# Substitutions in a minibinder against an archaeal peroxiredoxin

The target is a thioredoxin-dependent peroxiredoxin, or possibly one domain of it, from a Candidatus Woesearchaeota archaeon. The site is a helical stretch and several nearby loops, which the 68-residue binder meets with two helices.

Target sequence: MANINEKAPDFISTDETGKEVRFSSLFGRQKILLYFYPLDWSPVCSVQHKDFCAEYDKFEDADTLIVAVSTDHKFSHAAFKQNLGAKYILLSDPEKKVIKAYGVDFEGKQHSQRAYFIIDKQGIVRWKHVEESTGNKRSNGELLEALRSIK

Starting binder: SKAEEIEEILVEYFANLTYFFKSKEEMLKILEKILKAVKQQEPEISDEEIERIRERVKKVIKEEFKKR

Backbone model:
């Protein structure tokens, strides 16, 4: 479970290039917006990812690395990232291990809820939001406001 | 084999993915983008093996849309 003011659960996952990433190896340089989404290519997920891409400079200016997680395989992530022109990391969680560790499992489904965690440079969760419906998403403005309030 | 492993993964993935789409044509376009990524990351998989995977997954996509 990933609770506010606690250390973010660590994990190892595969990125879109097929390389293993230890999540804690990303701590220290930037804040992290850890984003869980149901599935690549779906309409709402596509809009959220396009919003991230369109304003990625603003996330960089907020000293933030976006790390996105879904149950999709690395091949789907690679194709999806290329189709979007995304500059951030897509991590694969096909067995829902990371999803369950963060408490964002959509029980009975082959995917997560849509959820956002802001992790500071010390690896501490400072902000989180879990959507009640897969049809809901946060605006960049709301996410950036939260990010700017966290060092 | 690696190709058989990938085939099984993609069959299951596309069976689940059809739930979110109205159009077989959109799904087939996504399939082509994913197969391109497979070939790029696993260059040892032959064109013949890629074609086998494509035809198997196309069949699954068509079958899943018929159920809807």
């Amino acid at each position: 479970m990933a609770n506010i003011n606690e250390k973010a659960p660590d994990f190892i996952s595969t990125d879109e290039t097929g390389k293993e990433v230890r999540f804690s190896s990303l701590f220290g340089r930037q804040k992290i917006l850890l984003y869980f989404y149901p599935l690549d290519w779906s309409p709402v997920c596509s809009v959220q990812h396009k919003d991230f891409c369109a304003e990625y400079d603003k996330f960089e200016d907020a000293d933030t690395l976006i790390v996105a997680v879904s149950t999709d395989h690395k091949f789907s992530h690679a194709a999806f990232k290329q189709n979007l022109g995304a500059k951030y990391i897509l991590l694969s969680d096909p067995e829902k291990k990371v999803i369950k560790a963060y408490g964002v499992d959509f029980e009975g489904k082959q995917h997560s809820q849509r959820a956002y965690f802001i992790i500071d440079k010390q690896g501490i969760v400072r902000w989180k939001h879990v959507e009640e419906s897969t049809g809901n998403k946060r605006s960049n403005g709301e996410l950036l406001e939260a990010l700017r309030s966290i060092k | 084999s690696k190709a058989e492993e990938i085939e099984e993964i993609l069959v299951e993935y596309f069976a689940n993915l059809t739930y979110f789409f109205k159009s077989k044509e959109e799904m087939l376009k996504i399939l082509e983008k994913i197969l391109k990524a497979v070939k790029q990351q696993e260059p040892e998989i032959s064109d013949e093996e890629i074609e086998r995977i494509r035809e198997r997954v196309k069949k699954v996509i068509k079958e899943e849309f018929k159920k809807r």

At the start, binder I6, I34, A37, V38, Q41 and E42 gather around target F75, while binder F21, I30 and K33 meet target W41. Binder Y13 hydrogen-bonds to target D72 and S76.

Every structure and binding outcome here comes from computation rather than experiment. Each candidate is built on the incumbent, the best design so far, and compared with it. Residues belong to the binder unless marked as the target's.

## 1. L10->F and Q41->M

After L10->F and Q41->M, the binder is predicted to gain affinity over the starting design. On helix 1, L10 has no stable target contact, whereas F10 reaches target F75. On helix 2, M41 gives up glutamine's hydrogen bond to the target E16 backbone, keeps target F75 and adds target T17 and K74. Fuller nonpolar cover around the target's ring may explain the gain, though neither substitution is isolated. Both carry forward.

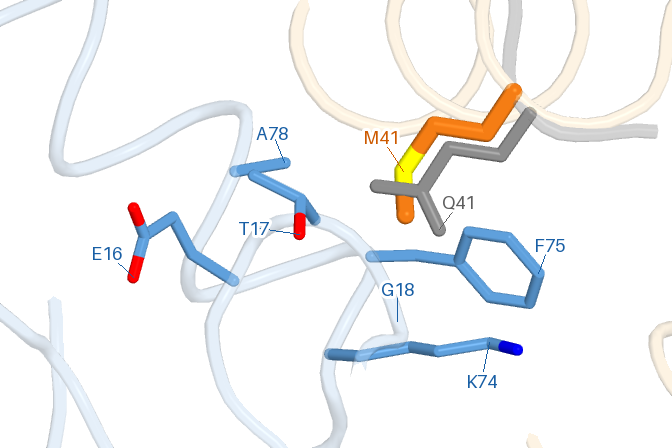
Q41->M near target E16, T17, K74 and F75, with the old side chain gray, the new one orange and target residues blue. These views use one predicted model apiece and draw its polar contacts as dashes; the text counts only contacts that most of the models share.

## 2. I30->F and E42->N

The predicted outcome of I30->F and E42->N is a large loss of binding. In the incumbent, I30 on helix 2 rests against target W41, and loop residue E42 against target F75. The candidate cannot be placed reliably on the target, so there are no new contacts to explain the loss. Neither substitution is kept.

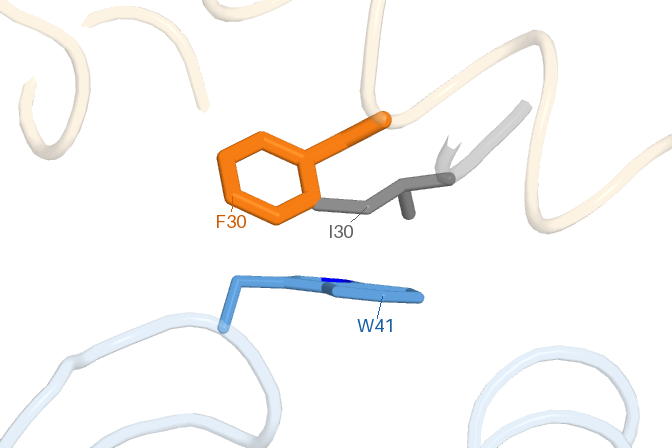
I30->F beside target W41.

## 3. N16->R and M41->S

With N16->R and M41->S, binding is expected to be compromised. R16 on helix 1 lies against target Q110, which asparagine only grazes. The short, polar S41 retains target F75 but loses methionine's contacts with target T17 and K74. That lost reach plausibly outweighs anything arginine adds. The incumbent stands.

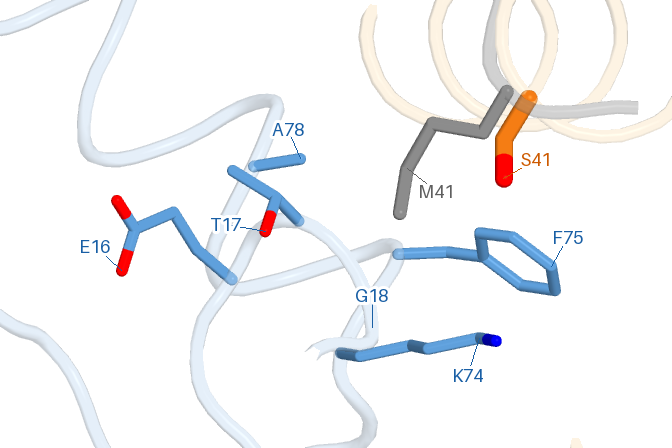
M41->S near target T17, K74 and F75.

## 4. I6->Y and I34->L

The candidate with I6->Y and I34->L is modelled to bind less tightly than the incumbent. Position 6 on helix 1 touches target F75 with either side chain. L34 on helix 2 keeps target W41 and S76 but loses target F75, while A37 shifts from target A79 to F75. Isoleucine's branching may better span the two target rings, or tyrosine may be too bulky at 6. Both are dropped.

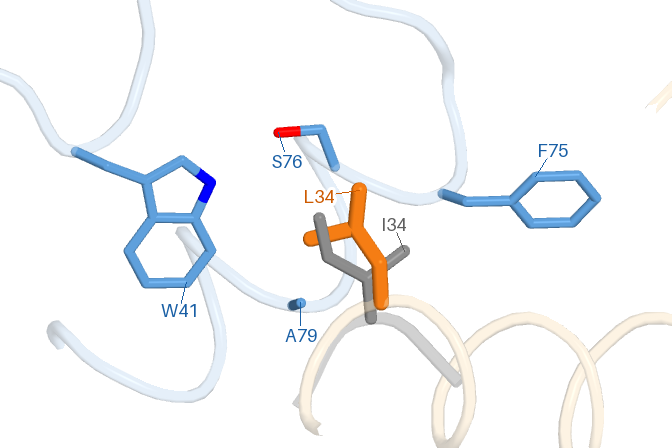
I34->L among target W41, F75, S76 and A79.

## 5. F10->G and E42->H

After F10->G and E42->H, predicted affinity falls far below the incumbent's. H42 touches target F75 as glutamate does, but G10 has no side chain to reach it, and I34 loses target W41. Glycine probably both uncovers the target's ring and destabilizes helix 1, although histidine may share the cost. The incumbent is unchanged.

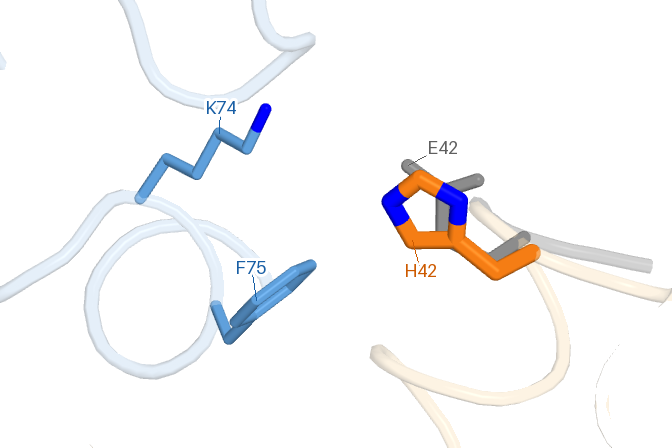
E42->H beside target K74 and F75.

## 6. F10->Y and F20->L

The computed outcome of F10->Y and F20->L is essentially no change in binding. Y10 stays against target F75 and adds a hydrogen bond to the target S76 backbone. L20 on helix 1 keeps target L39 and adds target S42. However, Y13 loses its hydrogen bond and packing with target S76, and I34 loses target W41. The gains and losses appear to cancel, and neither substitution is adopted.

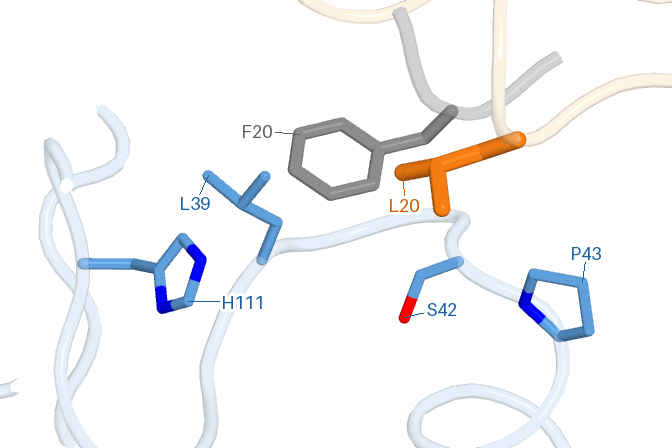
F20->L near target L39, S42 and H111.

## 7. I30->M and M41->R

With I30->M and M41->R, binding is expected to be severely compromised. M30 preserves the contact with target W41. R41 keeps target F75 and hydrogen-bonds to the target E16 backbone, but loses target T17 and K74. A positive charge near that lysine may be unfavorable, though M30 could also contribute. New contacts from N16 to target Q110, and from Y19 to target K109 and H111, do not compensate. The incumbent stays.

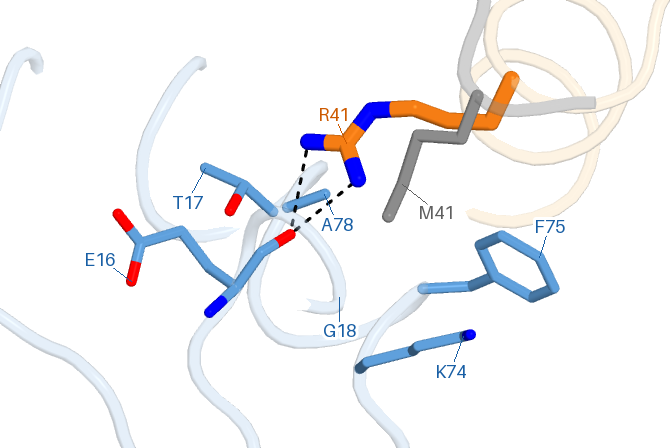
M41->R near target E16, T17, K74 and F75.

## 8. I9->L and F20->Y

The candidate with I9->L and F20->Y is predicted to bind more tightly than the incumbent. L9 keeps target H73 and also reaches target F75. Y20 retains the ring's contact with target L39 and, now bearing a hydroxyl, hydrogen-bonds to target H111. F10 and Y13 also gain target H73, and N16 settles against target Q110. Helix 1 seems better seated along its length, an effect that cannot be assigned to either substitution alone. Both join F10 and M41 in the new incumbent.

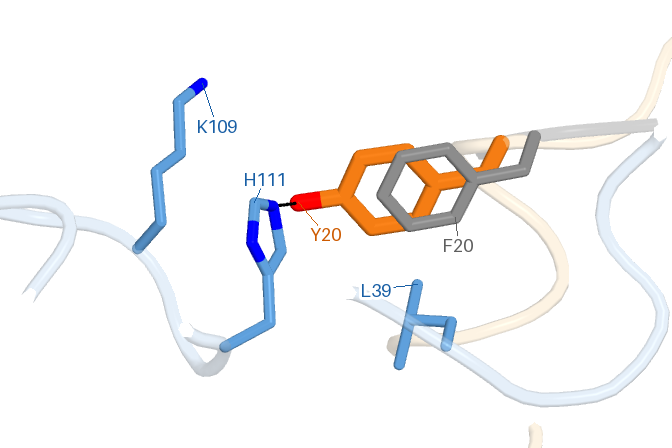
F20->Y near target L39, K109 and H111.

## 9. K29->N and K33->L

After K29->N and K33->L, both on helix 2, modelled affinity is on a par with the incumbent's. Position 29 makes no lasting target contact in either form. L33 lies against target W41 as lysine does, but loses the contact and hydrogen bond with target N83. That polar link appears dispensable when a nonpolar chain still meets the ring. Neither is carried forward.

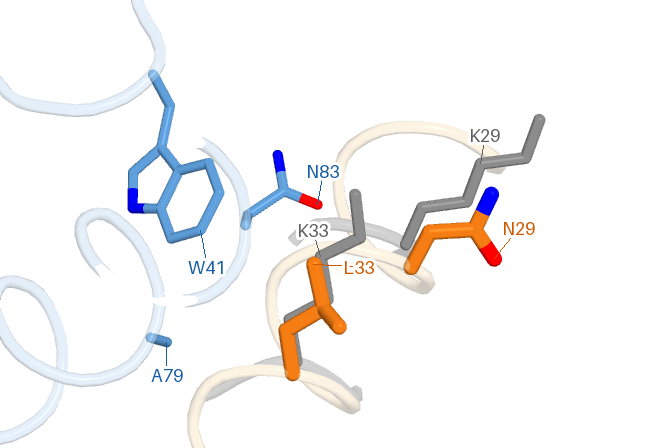
K33->L and K29->N, shown with target W41, A79 and N83.

## 10. F21->L and A37->Q

The predicted result of F21->L and A37->Q is about the same binding. In the loop after helix 1, L21 preserves the contact with target W41. Q37 on helix 2 keeps alanine's contact with target A79, adds target A78 and hydrogen-bonds to target Q82, while N16 loses target Q110. The new bond may do little more than replace bonds to water. The incumbent stands.

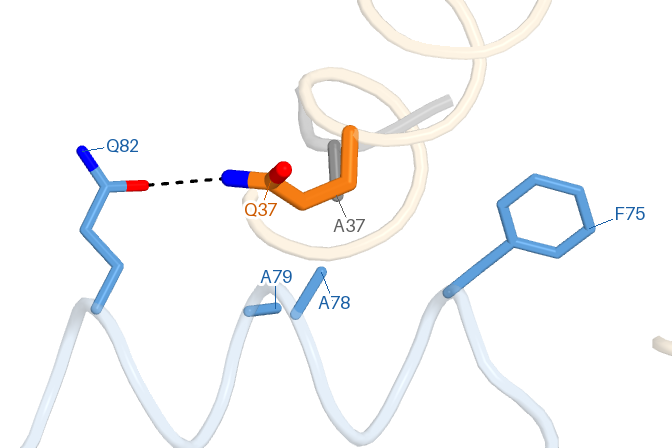
A37->Q near target A78, A79 and Q82.

## 11. K33->L and A37->Q

With K33->L and A37->Q, binding is expected to be largely untouched. L33 again keeps target W41 and gives up target N83, while Q37 adds target A78 and the hydrogen bond to target Q82. One bond could be offsetting the other, but candidates 9 and 10 suggest that neither matters much. The pair is not kept.

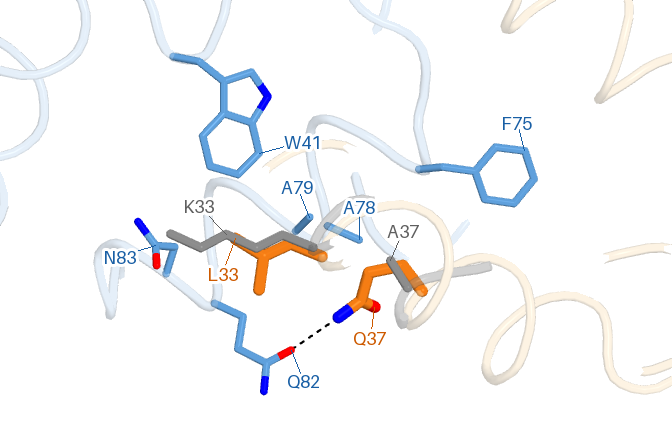
A37->Q and K33->L with target W41, A78, A79, Q82 and N83.

## 12. Y13->L and I34->D

The candidate with Y13->L and I34->D is computed to bind far less tightly than the incumbent. L13 on helix 1 retains only target H73, losing tyrosine's hydrogen bonds and packing with target D72 and S76. D34 hydrogen-bonds to target W41 and still touches target S76, but no longer nestles between target W41 and F75. Removing the tyrosine and placing a charge in nonpolar surroundings are both plausible costs, which new contacts at L17, Y20 and A37 fail to cover. Both are dropped.

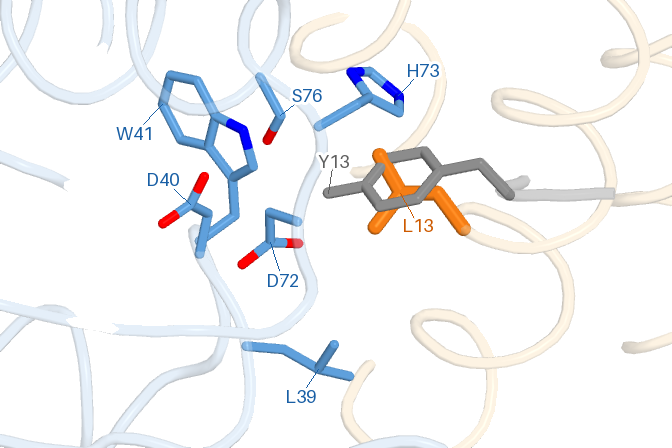
Y13->L near target D72, H73 and S76.

## 13. I34->K and E42->F

After I34->K and E42->F, the binder shows a large predicted loss of affinity. The incumbent's I34 touches target W41, F75 and S76, and its E42 touches target F75. No dependable bound arrangement emerges for the candidate, so any explanation is tentative: lysine may be costly to bury between the rings, or phenylalanine may disturb the loop. The incumbent remains.

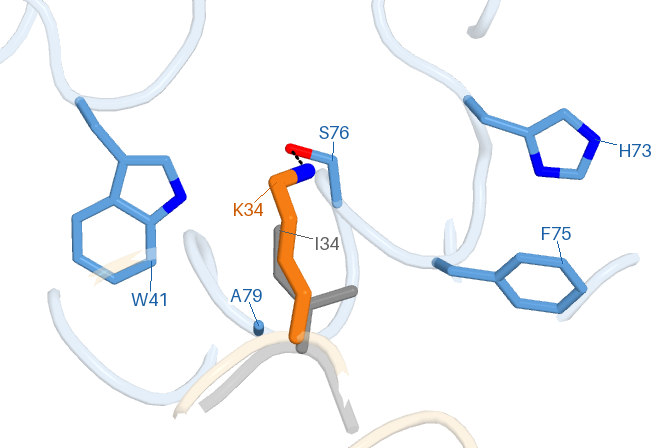
I34->K among target W41, F75 and S76.

## 14. L9->S and V38->Y

The modelled outcome of L9->S and V38->Y is weaker binding. S9 trades leucine's packing against target H73 and F75 for a hydrogen bond to that histidine. Y38 on helix 2 meets target F75 as valine does, yet I6 loses target F75, F10 loses target H73, and M41 loses target K74. Shrinking one side chain and enlarging another probably disturbs the fit of the whole cluster. Neither is adopted.

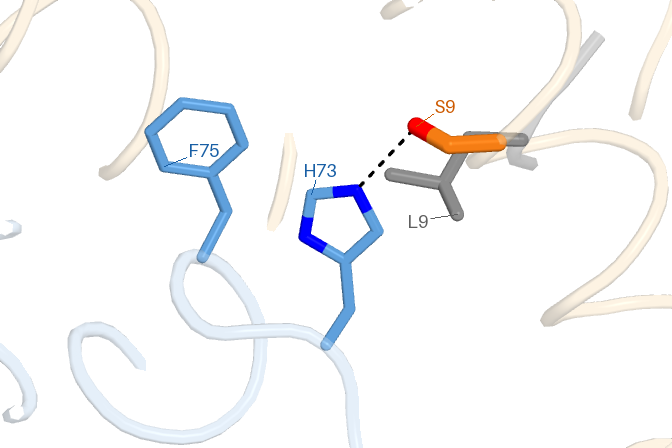
L9->S beside target H73 and F75.

## 15. Y13->R and N16->D

With Y13->R and N16->D, binding is expected to suffer. R13 leaves tyrosine's partners, target D72, H73 and S76, to touch target T71 and hydrogen-bond to its backbone. D16 only brushes target Q110, and Y20 loses its bond to target H111. Arginine seems unable to reproduce the fit of a ring tipped with a hydroxyl, though D16 may also loosen helix 1. The incumbent stays.

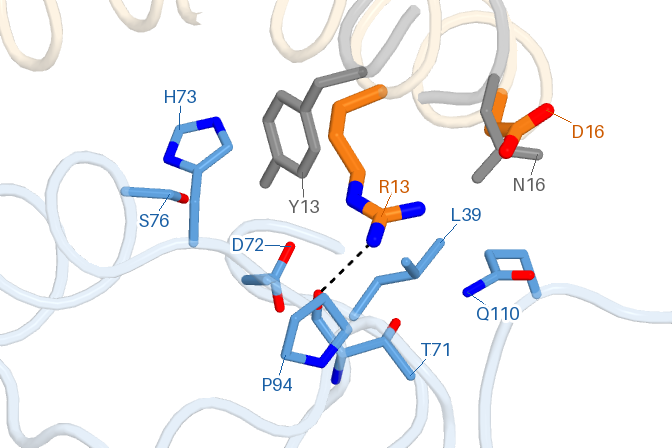
Y13->R and N16->D with target T71, D72, H73, S76 and Q110.

## 16. Y20->F and I30->L

The candidate with Y20->F and I30->L is predicted to bind less tightly than the incumbent. F20 keeps target L39 and picks up target S42, but lacks the hydroxyl that bonds to target H111. L30 still meets target W41. Together with candidate 8, this suggests the hydroxyl is useful, although a second substitution is present both times. Neither substitution is kept.

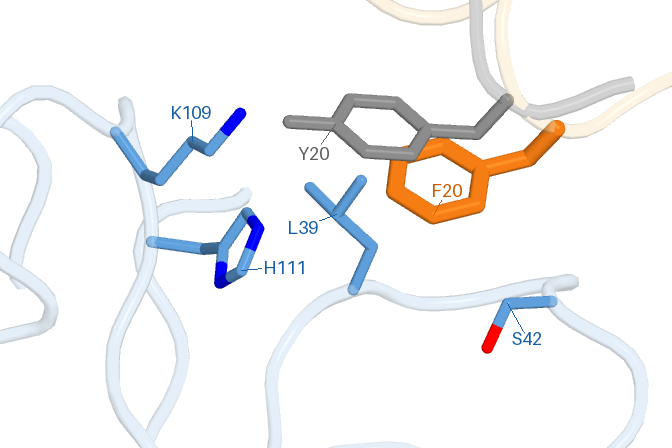
Y20->F near target L39, S42 and H111.

## 17. F21->L and Q40->K

After F21->L and Q40->K, computed affinity roughly matches the incumbent's. L21 again maintains the contact with target W41, suggesting that an aromatic ring is unnecessary at 21. Q40 on helix 2 only skims target Q82, and K40 has no persistent contact, so there seems little to lose. The incumbent is unchanged.

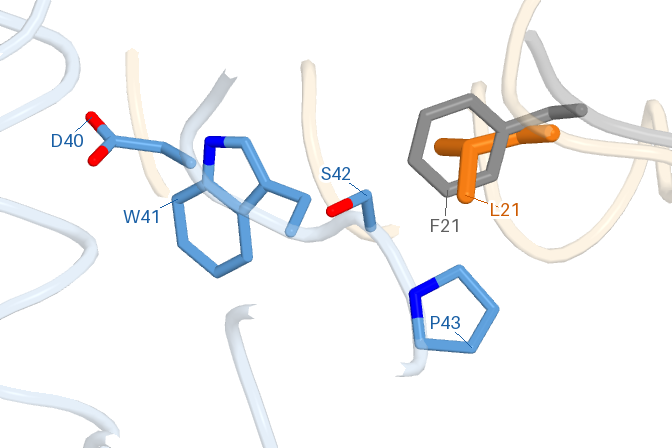
F21->L near target W41 and S42.

## 18. I30->P and K33->L

The predicted outcome of I30->P and K33->L is no appreciable change in binding. Both positions stay against target W41. L33 touches target N83 without lysine's hydrogen bond, and Y20 gains target S42. Proline usually disrupts a helix, and the contacts do not explain why it is tolerated here. Neither carries forward.

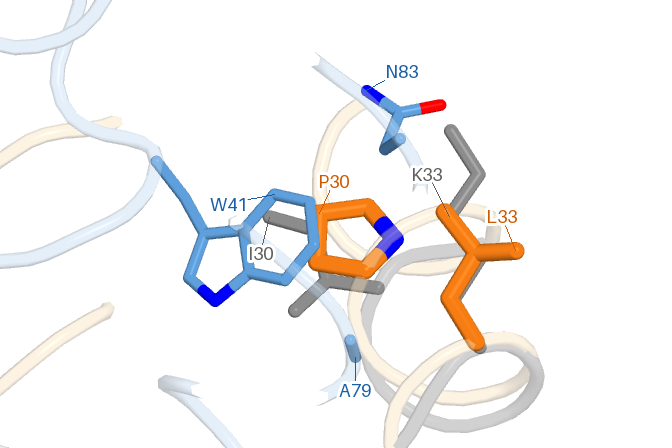
K33->L and I30->P with target W41, A79 and N83.

## The final design

Candidate 8 is the overall best. It carries I9->L, L10->F, F20->Y and Q41->M, has a confidently modelled interface, and is predicted to bind far better than the starting design.

Final binder: SKAEEIEELFVEYFANLTYYFKSKEEMLKILEKILKAVKQMEPEISDEEIERIRERVKKVIKEEFKKR

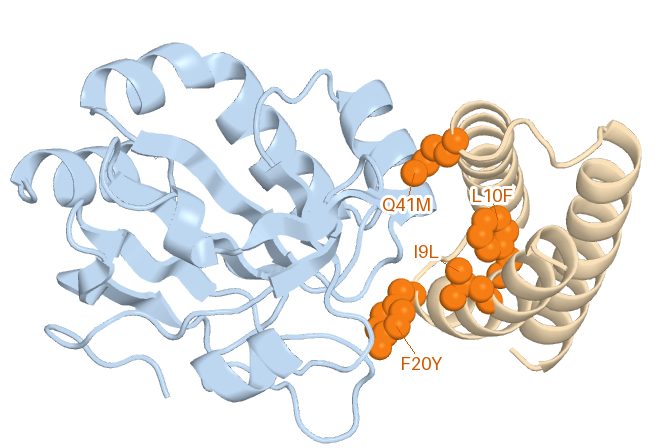
The final complex, with the target pale blue, the binder pale orange and side chains that differ from the start as orange spheres.

## What this target wants from a binder

The predictions favor a close nonpolar enclosure of target F75, built from I6, L9, F10, I34, V38 and M41. This means a ring at 10, a long uncharged chain at 41 that reaches target T17 and K74, and isoleucine at 34 bridging to target W41. They also favor tyrosines that combine packing with hydrogen bonds: Y13 with target D72 and S76, and Y20 with target L39 and H111. Substitutions come in pairs throughout, so these individual preferences are inferences.

Positions 21 and 33 accept leucine against target W41, and the changes tried at 29, 37 and 40 make little predicted difference. Position 30 is unresolved, since the proline candidate holds level while those with phenylalanine, methionine or leucine lose. Keeping E42 is prudent, as every candidate replacing it fares far worse.

The predictions disfavor charge at 34, serine or arginine at 41, very small residues at 9 or 10, tyrosine at 6 or 38, and replacement of Y13. Around target F75, they consistently prefer well-fitted nonpolar contact to a hydrogen bond gained at its expense.